Side-chain replacements in a minibinder against a staphylococcal amidase

The target is an N-acetylmuramoyl-L-alanine amidase domain-containing protein from Staphylococcus.

Target sequence: MEHIYSEFYRQTEKITEPKLQVLGVVLHDDAENYTAKAYIEWLKRRINRNELEKGWACLYVDANTCYWFHPSEYIEWHCGNAFANSHYVGIERCQSKINGVLDDEAFMRNEEASFKMAALILNKYHLPINRETVRLHKEFFDTECPARAWKIHLGNVETNQQTIQILQDYFIERIKSYASCISDEELKTVG

Starting binder: MTRDELERFMRGLSQTRSISEESIRKKAKMLATYDEEDLIHWFSHNQGVTEEEYYEIYRRYVL

Predicted complex (target, then binder):
């Protein structure tokens, strides 16, 4: 997986204040067919139009590329929630379609890349891997996000504390599988 | 879309998603300032709506 810092990385730092405290990560997804690079190009249009208030995350991940849009130490507008935006690093899982059609295997490869990145971020901030540090967007906002992971791993179930925890535990299990093999060089890639 | 069009759109979406009337009203107010590209991205992220599904709902419930 290639790690790339967007040409806007330091520009977005100047737009927001530092996070109050990094407490963990939030794993997002979508129903688009954008690669991590394509999302950064789309956000370039938002910067040029002065529309960044419409939201963005710290990093955009697919199986091939982790693309850093914003430094994790600064507030990001990924959750529609002030507490989450000032305490959690957002990870957007990209490229959920192949040729305009949803492809579960492609999405799950992008998920695995995001679990590696989550392990690196949590390690950088000296955080444990648990239900307090690995959170869902729907815990903080009236949203179905992460709708794609929800449907794949849980199916058509209602949102409640138990179902939230089931998906969190899946994410935690996967993130832990990457945590034992982190090198110092890998940690230096965390933006 | 206007606020009224967004309310129709989201009521159409509520046939396959759990969305309250309060949520529809609040979100329609916020989203009325969004252009089509931003609406497609927003519904993809927040409701898991594909671009194809977006246009189907628009055609069926808004037009």
């Amino acid at each position: 997986m290639e790690h790339i810092y967007s040409e806007f990385y330091r520009q977005t730092e100047k737009i927001t204040e530092p996070k109050l405290q990094v407490l963990g990560v939030v794993l997002h997804d979508d129903a688009e067919n954008y690669t991590a690079k394509a999302y950064i190009e789309w956000l370039k249009r938002r910067i040029n139009r002065n529309e960044l208030e419409k939201g963005w995350a710290c990093l955009y991940v697919d199986a091939n590329t982790c693309y850093w849009f914003h430094p994790s130490e600064y507030i990001e507008w990924h959750c529609g929630n002030a507490f989450a935006n000032s305490h959690y690093v957002g990870i957007e899982r990209c490229q959920s379609k192949i040729n305009g059609v949803l492809d579960d295997e492609a999405f799950m490869r992008n998920e695995e890349a995001s679990f590696k990145m989550a392990a690196l971020i949590l390690n950088k901030y000296h955080l444990p891997i648990n239900r307090e540090t690995v959170r869902l967007h729907k815990e903080f906002f009236d949203t179905e996000c992460p709708a794609r992971a929800w449907k794949i791993h849980l199916g058509n179930v209602e949102t409640n504390q138990q179902t939230i925890q089931i998906l969190q535990d899946y994410f935690i299990e996967r993130i832990k599988s990457y945590a034992s093999c982190i090198s110092d060089e890998e940690l230096k890639t965390v933006g | 879309m206007t606020r009224d069009e967004l309310e129709r759109f989201m009521r159409g979406l509520s046939q396959t998603r759990s969305i309250s009337e309060e949520s529809i009203r609040k979100k329609a107010k916020m989203l009325a300032t969004y252009d089509e590209e931003d609406l497609i991205h927003w519904f993809s992220h927040n409701q898991g709506v594909t671009e194809e599904e977006y246009y189907e709902i628009y055609r069926r419930y808004v037009l």

All structures and binding changes described here were predicted by computation, and none was checked by measurement.

Following Y34K, the target was predicted to be bound less well than by the starting design. The binder's Tyr34, in a loop, had packed against the target's Lys54, whereas the new lysine found no stable partner. Swapping a ring for a positive charge beside another lysine probably explains this. Contacts from the binder's Glu37 and His41 also shifted, and the starting design remained the current lead.

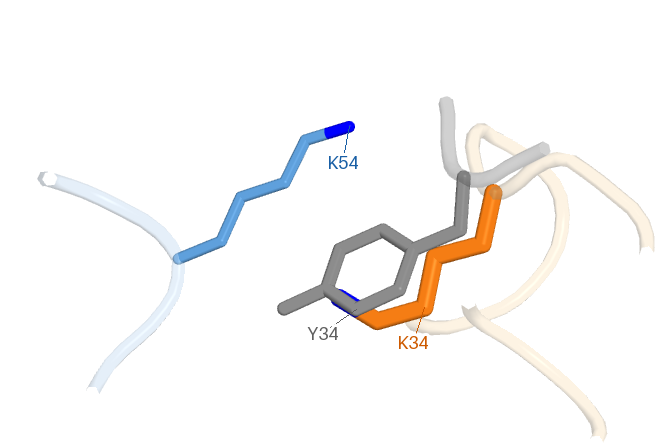
Y34K beside the target's Lys54, with the old side chain gray, the new one orange and target residues blue. Throughout, dashed lines are the polar contacts of just the one model drawn; only those that persist from model to model count as bonds in the text.

Versus the current lead, S44Y was predicted to bind far worse. Ser44, in the binder's third helix, had hydrogen-bonded to the target's Glu32 and to the backbone of Ala31. The mutant could not be placed reliably on the target, so its contacts are unknown, but a tyrosine may simply be too big for a spot that suits a small hydroxyl.

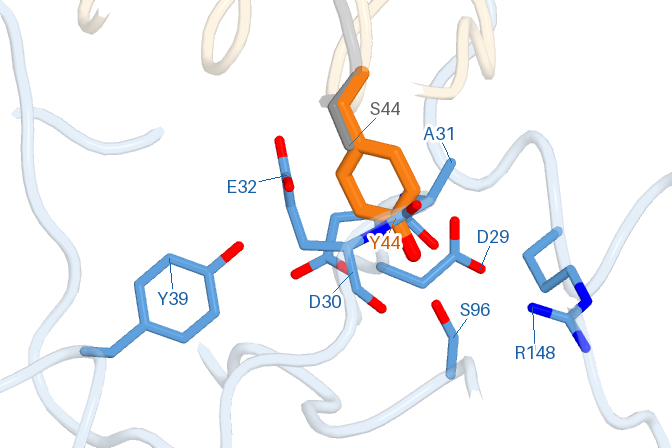
S44Y laid onto the earlier design's pose, with target residues including Ala31, Glu32 and Tyr39.

Given S18V, the model expected essentially unaltered binding. Serine and valine at this binder loop position both only grazed the target's Glu144, so the side chain seemed to have little to do. Ser18 stayed.

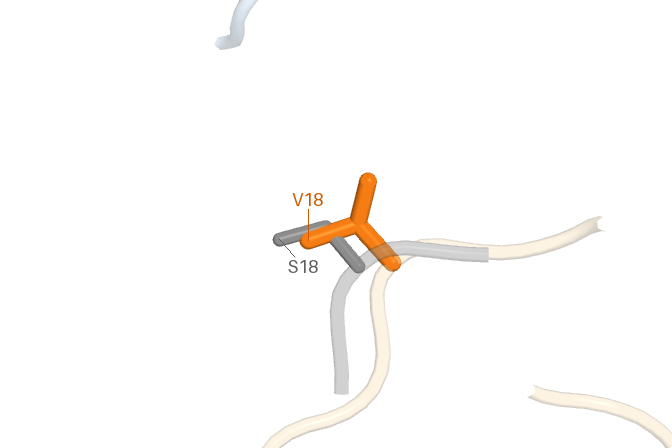
S18V, with no target residue close enough to be drawn.

Evaluating G48S suggested much poorer binding, and it was discarded. The binder's loop residue Gly48 had lightly brushed the target's Ala31 and Ala147, and the mutant gave no trustworthy complex. Such faint contacts don't explain the result. Possibly there was no room for a side chain, or the loop needed a backbone conformation that glycine adopts most easily.

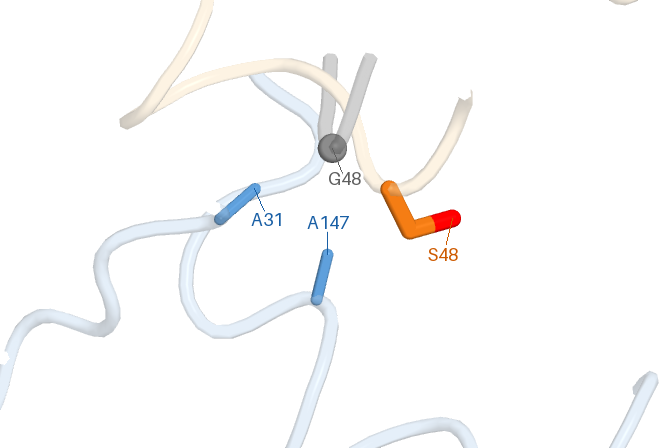
G48S with the target's Ala31 and Ala147.

With the binder carrying Q47F, the complex was predicted to be more stable. Gln47, in the third helix, had hardly reached the target's Glu144, but phenylalanine packed against it, and the backbone of the binder's Ser18 gained a hydrogen bond to the same residue. Even a glutamate has nonpolar carbons, and a flat ring plausibly covered them well. This mutant became the current lead.

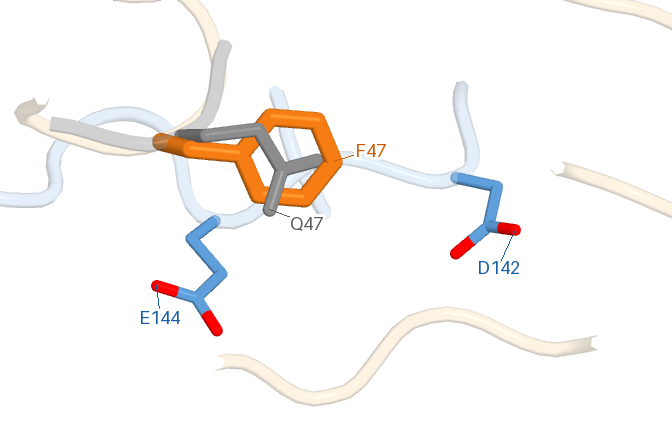
Q47F with the target's Asp142 and Glu144.

The F47L mutant was predicted to bind worse and was dropped. Leucine made only glancing contact with the target's Glu144, which also lost its hydrogen bond to the binder's Ser18 and its packing and salt bridge with the binder's Arg17. New polar contacts from the binder's Asp38, Ser44 and His45 apparently did not compensate. Hydrophobicity alone therefore seemed insufficient, and the ring's reach or shape probably mattered.

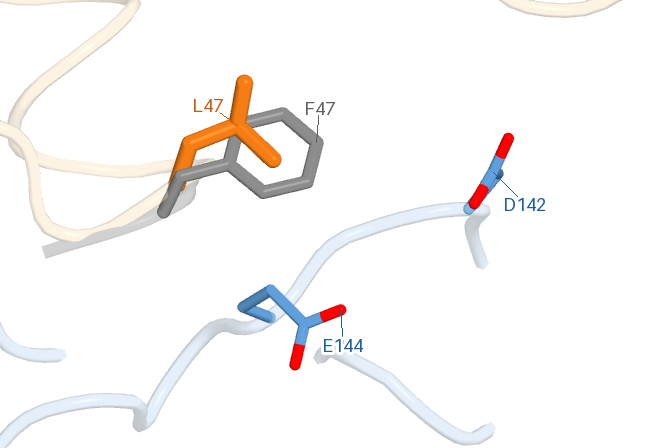
F47L with the target's Asp142 and Glu144.

After T33S, the target was expected to be bound about as well as by the current lead. Both side chains, in the binder's second helix, sat at the fringe of the target's Lys54, so the lost methyl group probably contributed little. A backbone hydrogen bond appeared between the binder's Asn46 and the target's Cys145 without a clear benefit, and Thr33 was retained.

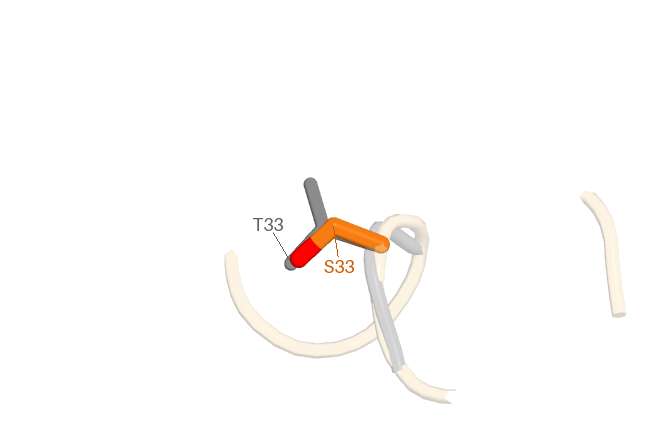
T33S, with no target residue near enough to be shown.

Compared with the current lead, H45R bound better in the prediction. The binder's His45, in the third helix, had hydrogen-bonded to the target's His28, Glu92 and His137 and packed against His28 and Cys145. Arginine gave up His137 and the Cys145 packing but kept both His28 contacts, reached the backbone of the target's His78 and formed a salt bridge with Glu92. A long, positive side chain pairing with that acid is the likely advantage. The backbone bond from the binder's Asn46 to Cys145 appeared too, though it had not noticeably helped T33S. H45R joined Q47F in the current lead.

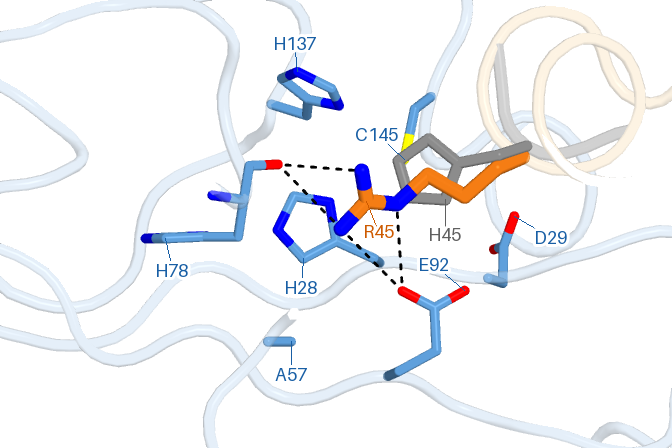
H45R among target residues including His28, His78, Glu92, His137 and Cys145.

For F47W, the model expected binding to stay about the same. By now the binder's Phe47 lay against the target's Thr143 as well as Glu144, and tryptophan extended that contact to Asp142. Either aromatic seemed able to cover the useful surface, with no evident reward for extra size, so phenylalanine stayed.

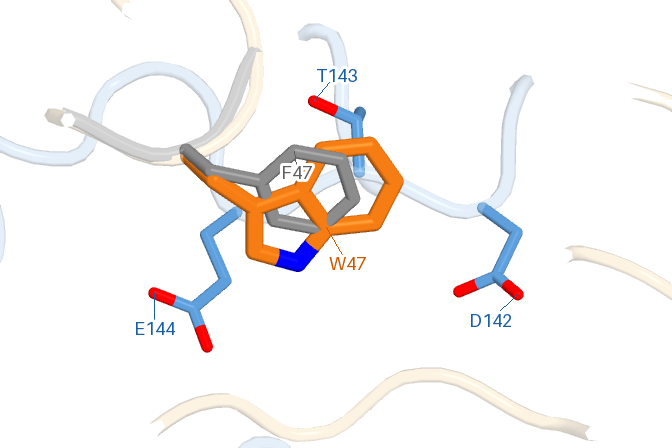
F47W with the target's Asp142, Thr143 and Glu144.

The calculation for N46D suggested poorer binding. Like the binder's Asn46 in the third helix, aspartate packed on and hydrogen-bonded to the target's Thr143, and made backbone bonds to Thr143, Glu144 and Cys145. The contacts thus offer no explanation. A negative charge may be unwelcome on a target loop that already carries Asp142 and Glu144, and the neutral amide was kept.

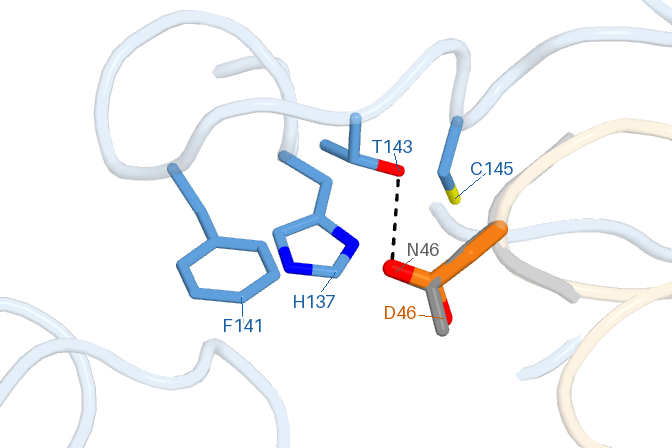
N46D with the target's His137, Phe141, Thr143 and Cys145.

If the binder acquired S18Q, the complex was expected to be about as stable as before. Serine and glutamine both hydrogen-bonded to the target's Glu144 through the binder's backbone, which needs no particular side chain. That fit the earlier indifference to valine, and the current lead was unchanged.

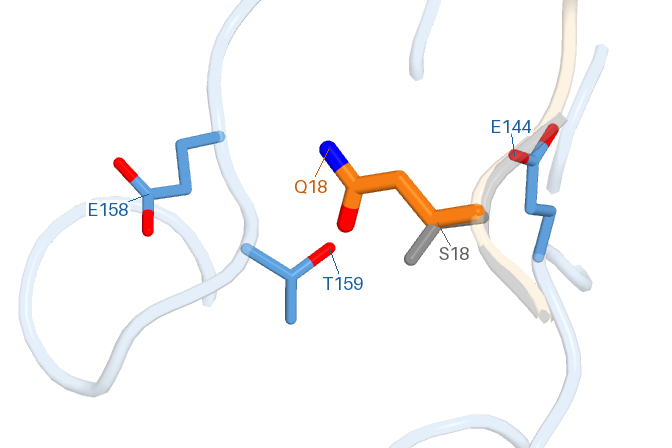
S18Q with the target's Glu144, Glu158 and Thr159.

The T33D mutant brought no clear predicted gain or loss. In the current lead, the backbone of the binder's Thr33 hydrogen-bonded to the target's Lys54. Aspartate only skimmed that lysine and formed no salt bridge, while the binder's Arg45 added packing on the target's Glu92. As with serine, this edge position seemed tolerant, and threonine remained.

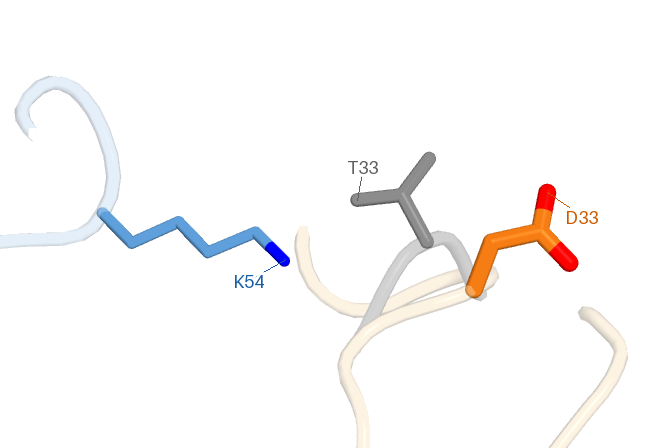
T33D with the target's Lys54.

Following Y34H, the target was predicted to be bound far less well. The binder's Tyr34 had been packing on the target's Lys54 and hydrogen-bonding to its backbone, and no dependable arrangement emerged for the mutant, which was set aside. Histidine is aromatic but shorter and more polar. Taken with Y34K, this suggests that the site favors tyrosine's broad ring, perhaps along with its hydroxyl.

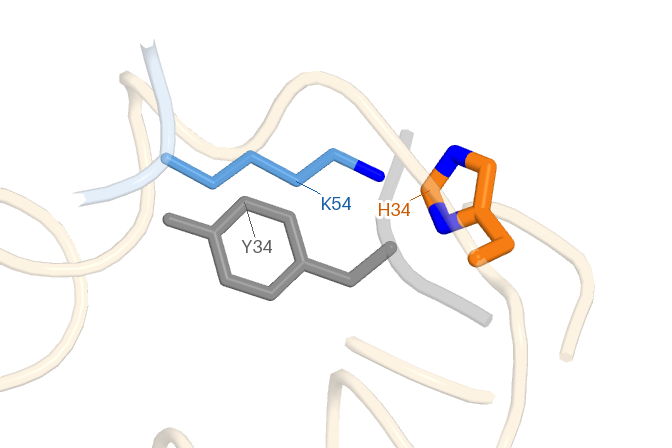
Y34H laid onto the earlier design's pose, with the target's Lys54.

Against the current lead, S23R was predicted to bind worse. Ser23, in the binder's second helix, had packed on and hydrogen-bonded to the target's Asp142. Arginine kept the packing and made a salt bridge, and the binder's Arg45 gained packing on the target's Glu92. However, hydrogen bonds from the binder's Ser18, Lys27 and Asn46 to the target's Glu144, Asp142 and Cys145, respectively, disappeared. The bulkier residue probably disturbed the fit along that loop, so serine stayed.

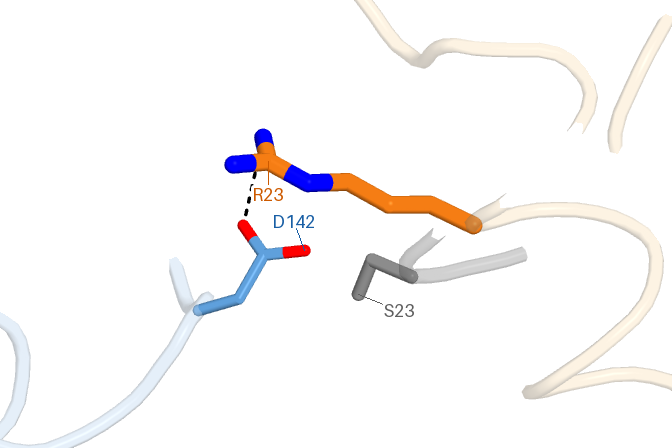
S23R with the target's Asp142.

Given H41D, the model expected greatly diminished binding. The binder's His41, in the third helix, had hydrogen-bonded to the target's Glu32 and nestled against its Glu32, Tyr34 and Trp42. The mutant yielded no credible complex and was not kept. Aspartate would presumably forfeit the ring packing and set one acid against another.

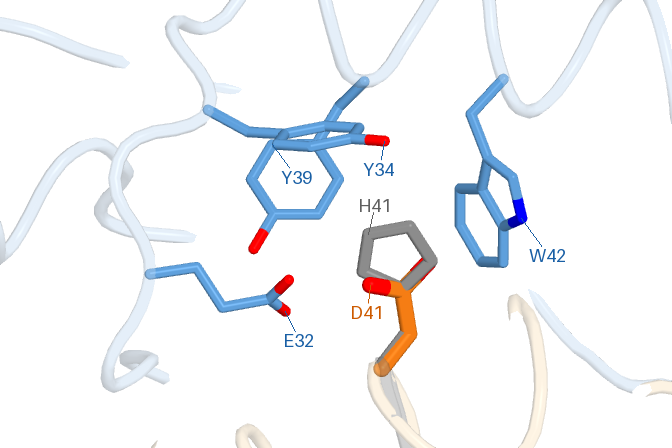
H41D laid onto the earlier design's pose, with the target's Glu32, Tyr34, Tyr39 and Trp42.

The best design overall carried Q47F and H45R, and it was predicted to bind far better than the starting binder, with a confidently modelled interface.

Final binder: MTRDELERFMRGLSQTRSISEESIRKKAKMLATYDEEDLIHWFSRNFGVTEEEYYEIYRRYVL

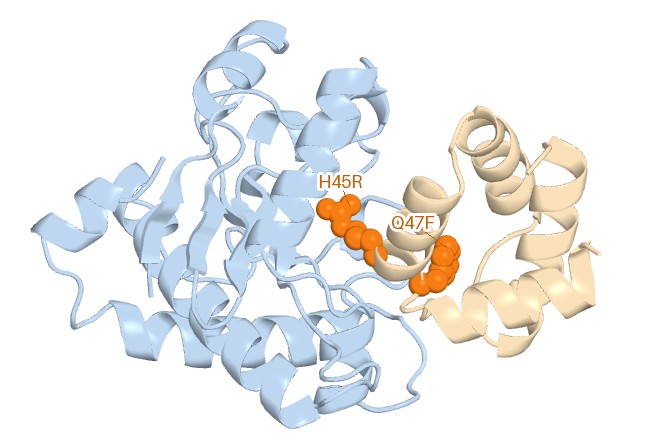
The whole final complex, with the target pale blue, the binder pale orange and the side chains that differ from the start as orange spheres.

For this target, the predictions favored an interface built around the binder's third helix: His41 against the target's Glu32, Tyr34 and Trp42, a small Ser44 beside Ala31 and Glu32, Arg45 reaching Glu92, a neutral Asn46 along Thr143 to Cys145, and phenylalanine or tryptophan at 47 over Thr143 and Glu144. Around it they favored the binder's Gly48, its Ser23 at the target's Asp142 and its Tyr34 on the target's Lys54. The binder's Asp35, Glu37 and Asp38 paired with basic target residues but were never varied, while positions 18 and 33 tolerated what was tried.

The predictions argued against added bulk at binder positions 23, 44 and 48, aspartate at 41 or 46, lysine or histidine at 34, and a nonaromatic residue at 47. A new salt bridge accompanied better predicted binding at position 45, but not at 23, where neighboring hydrogen bonds were lost.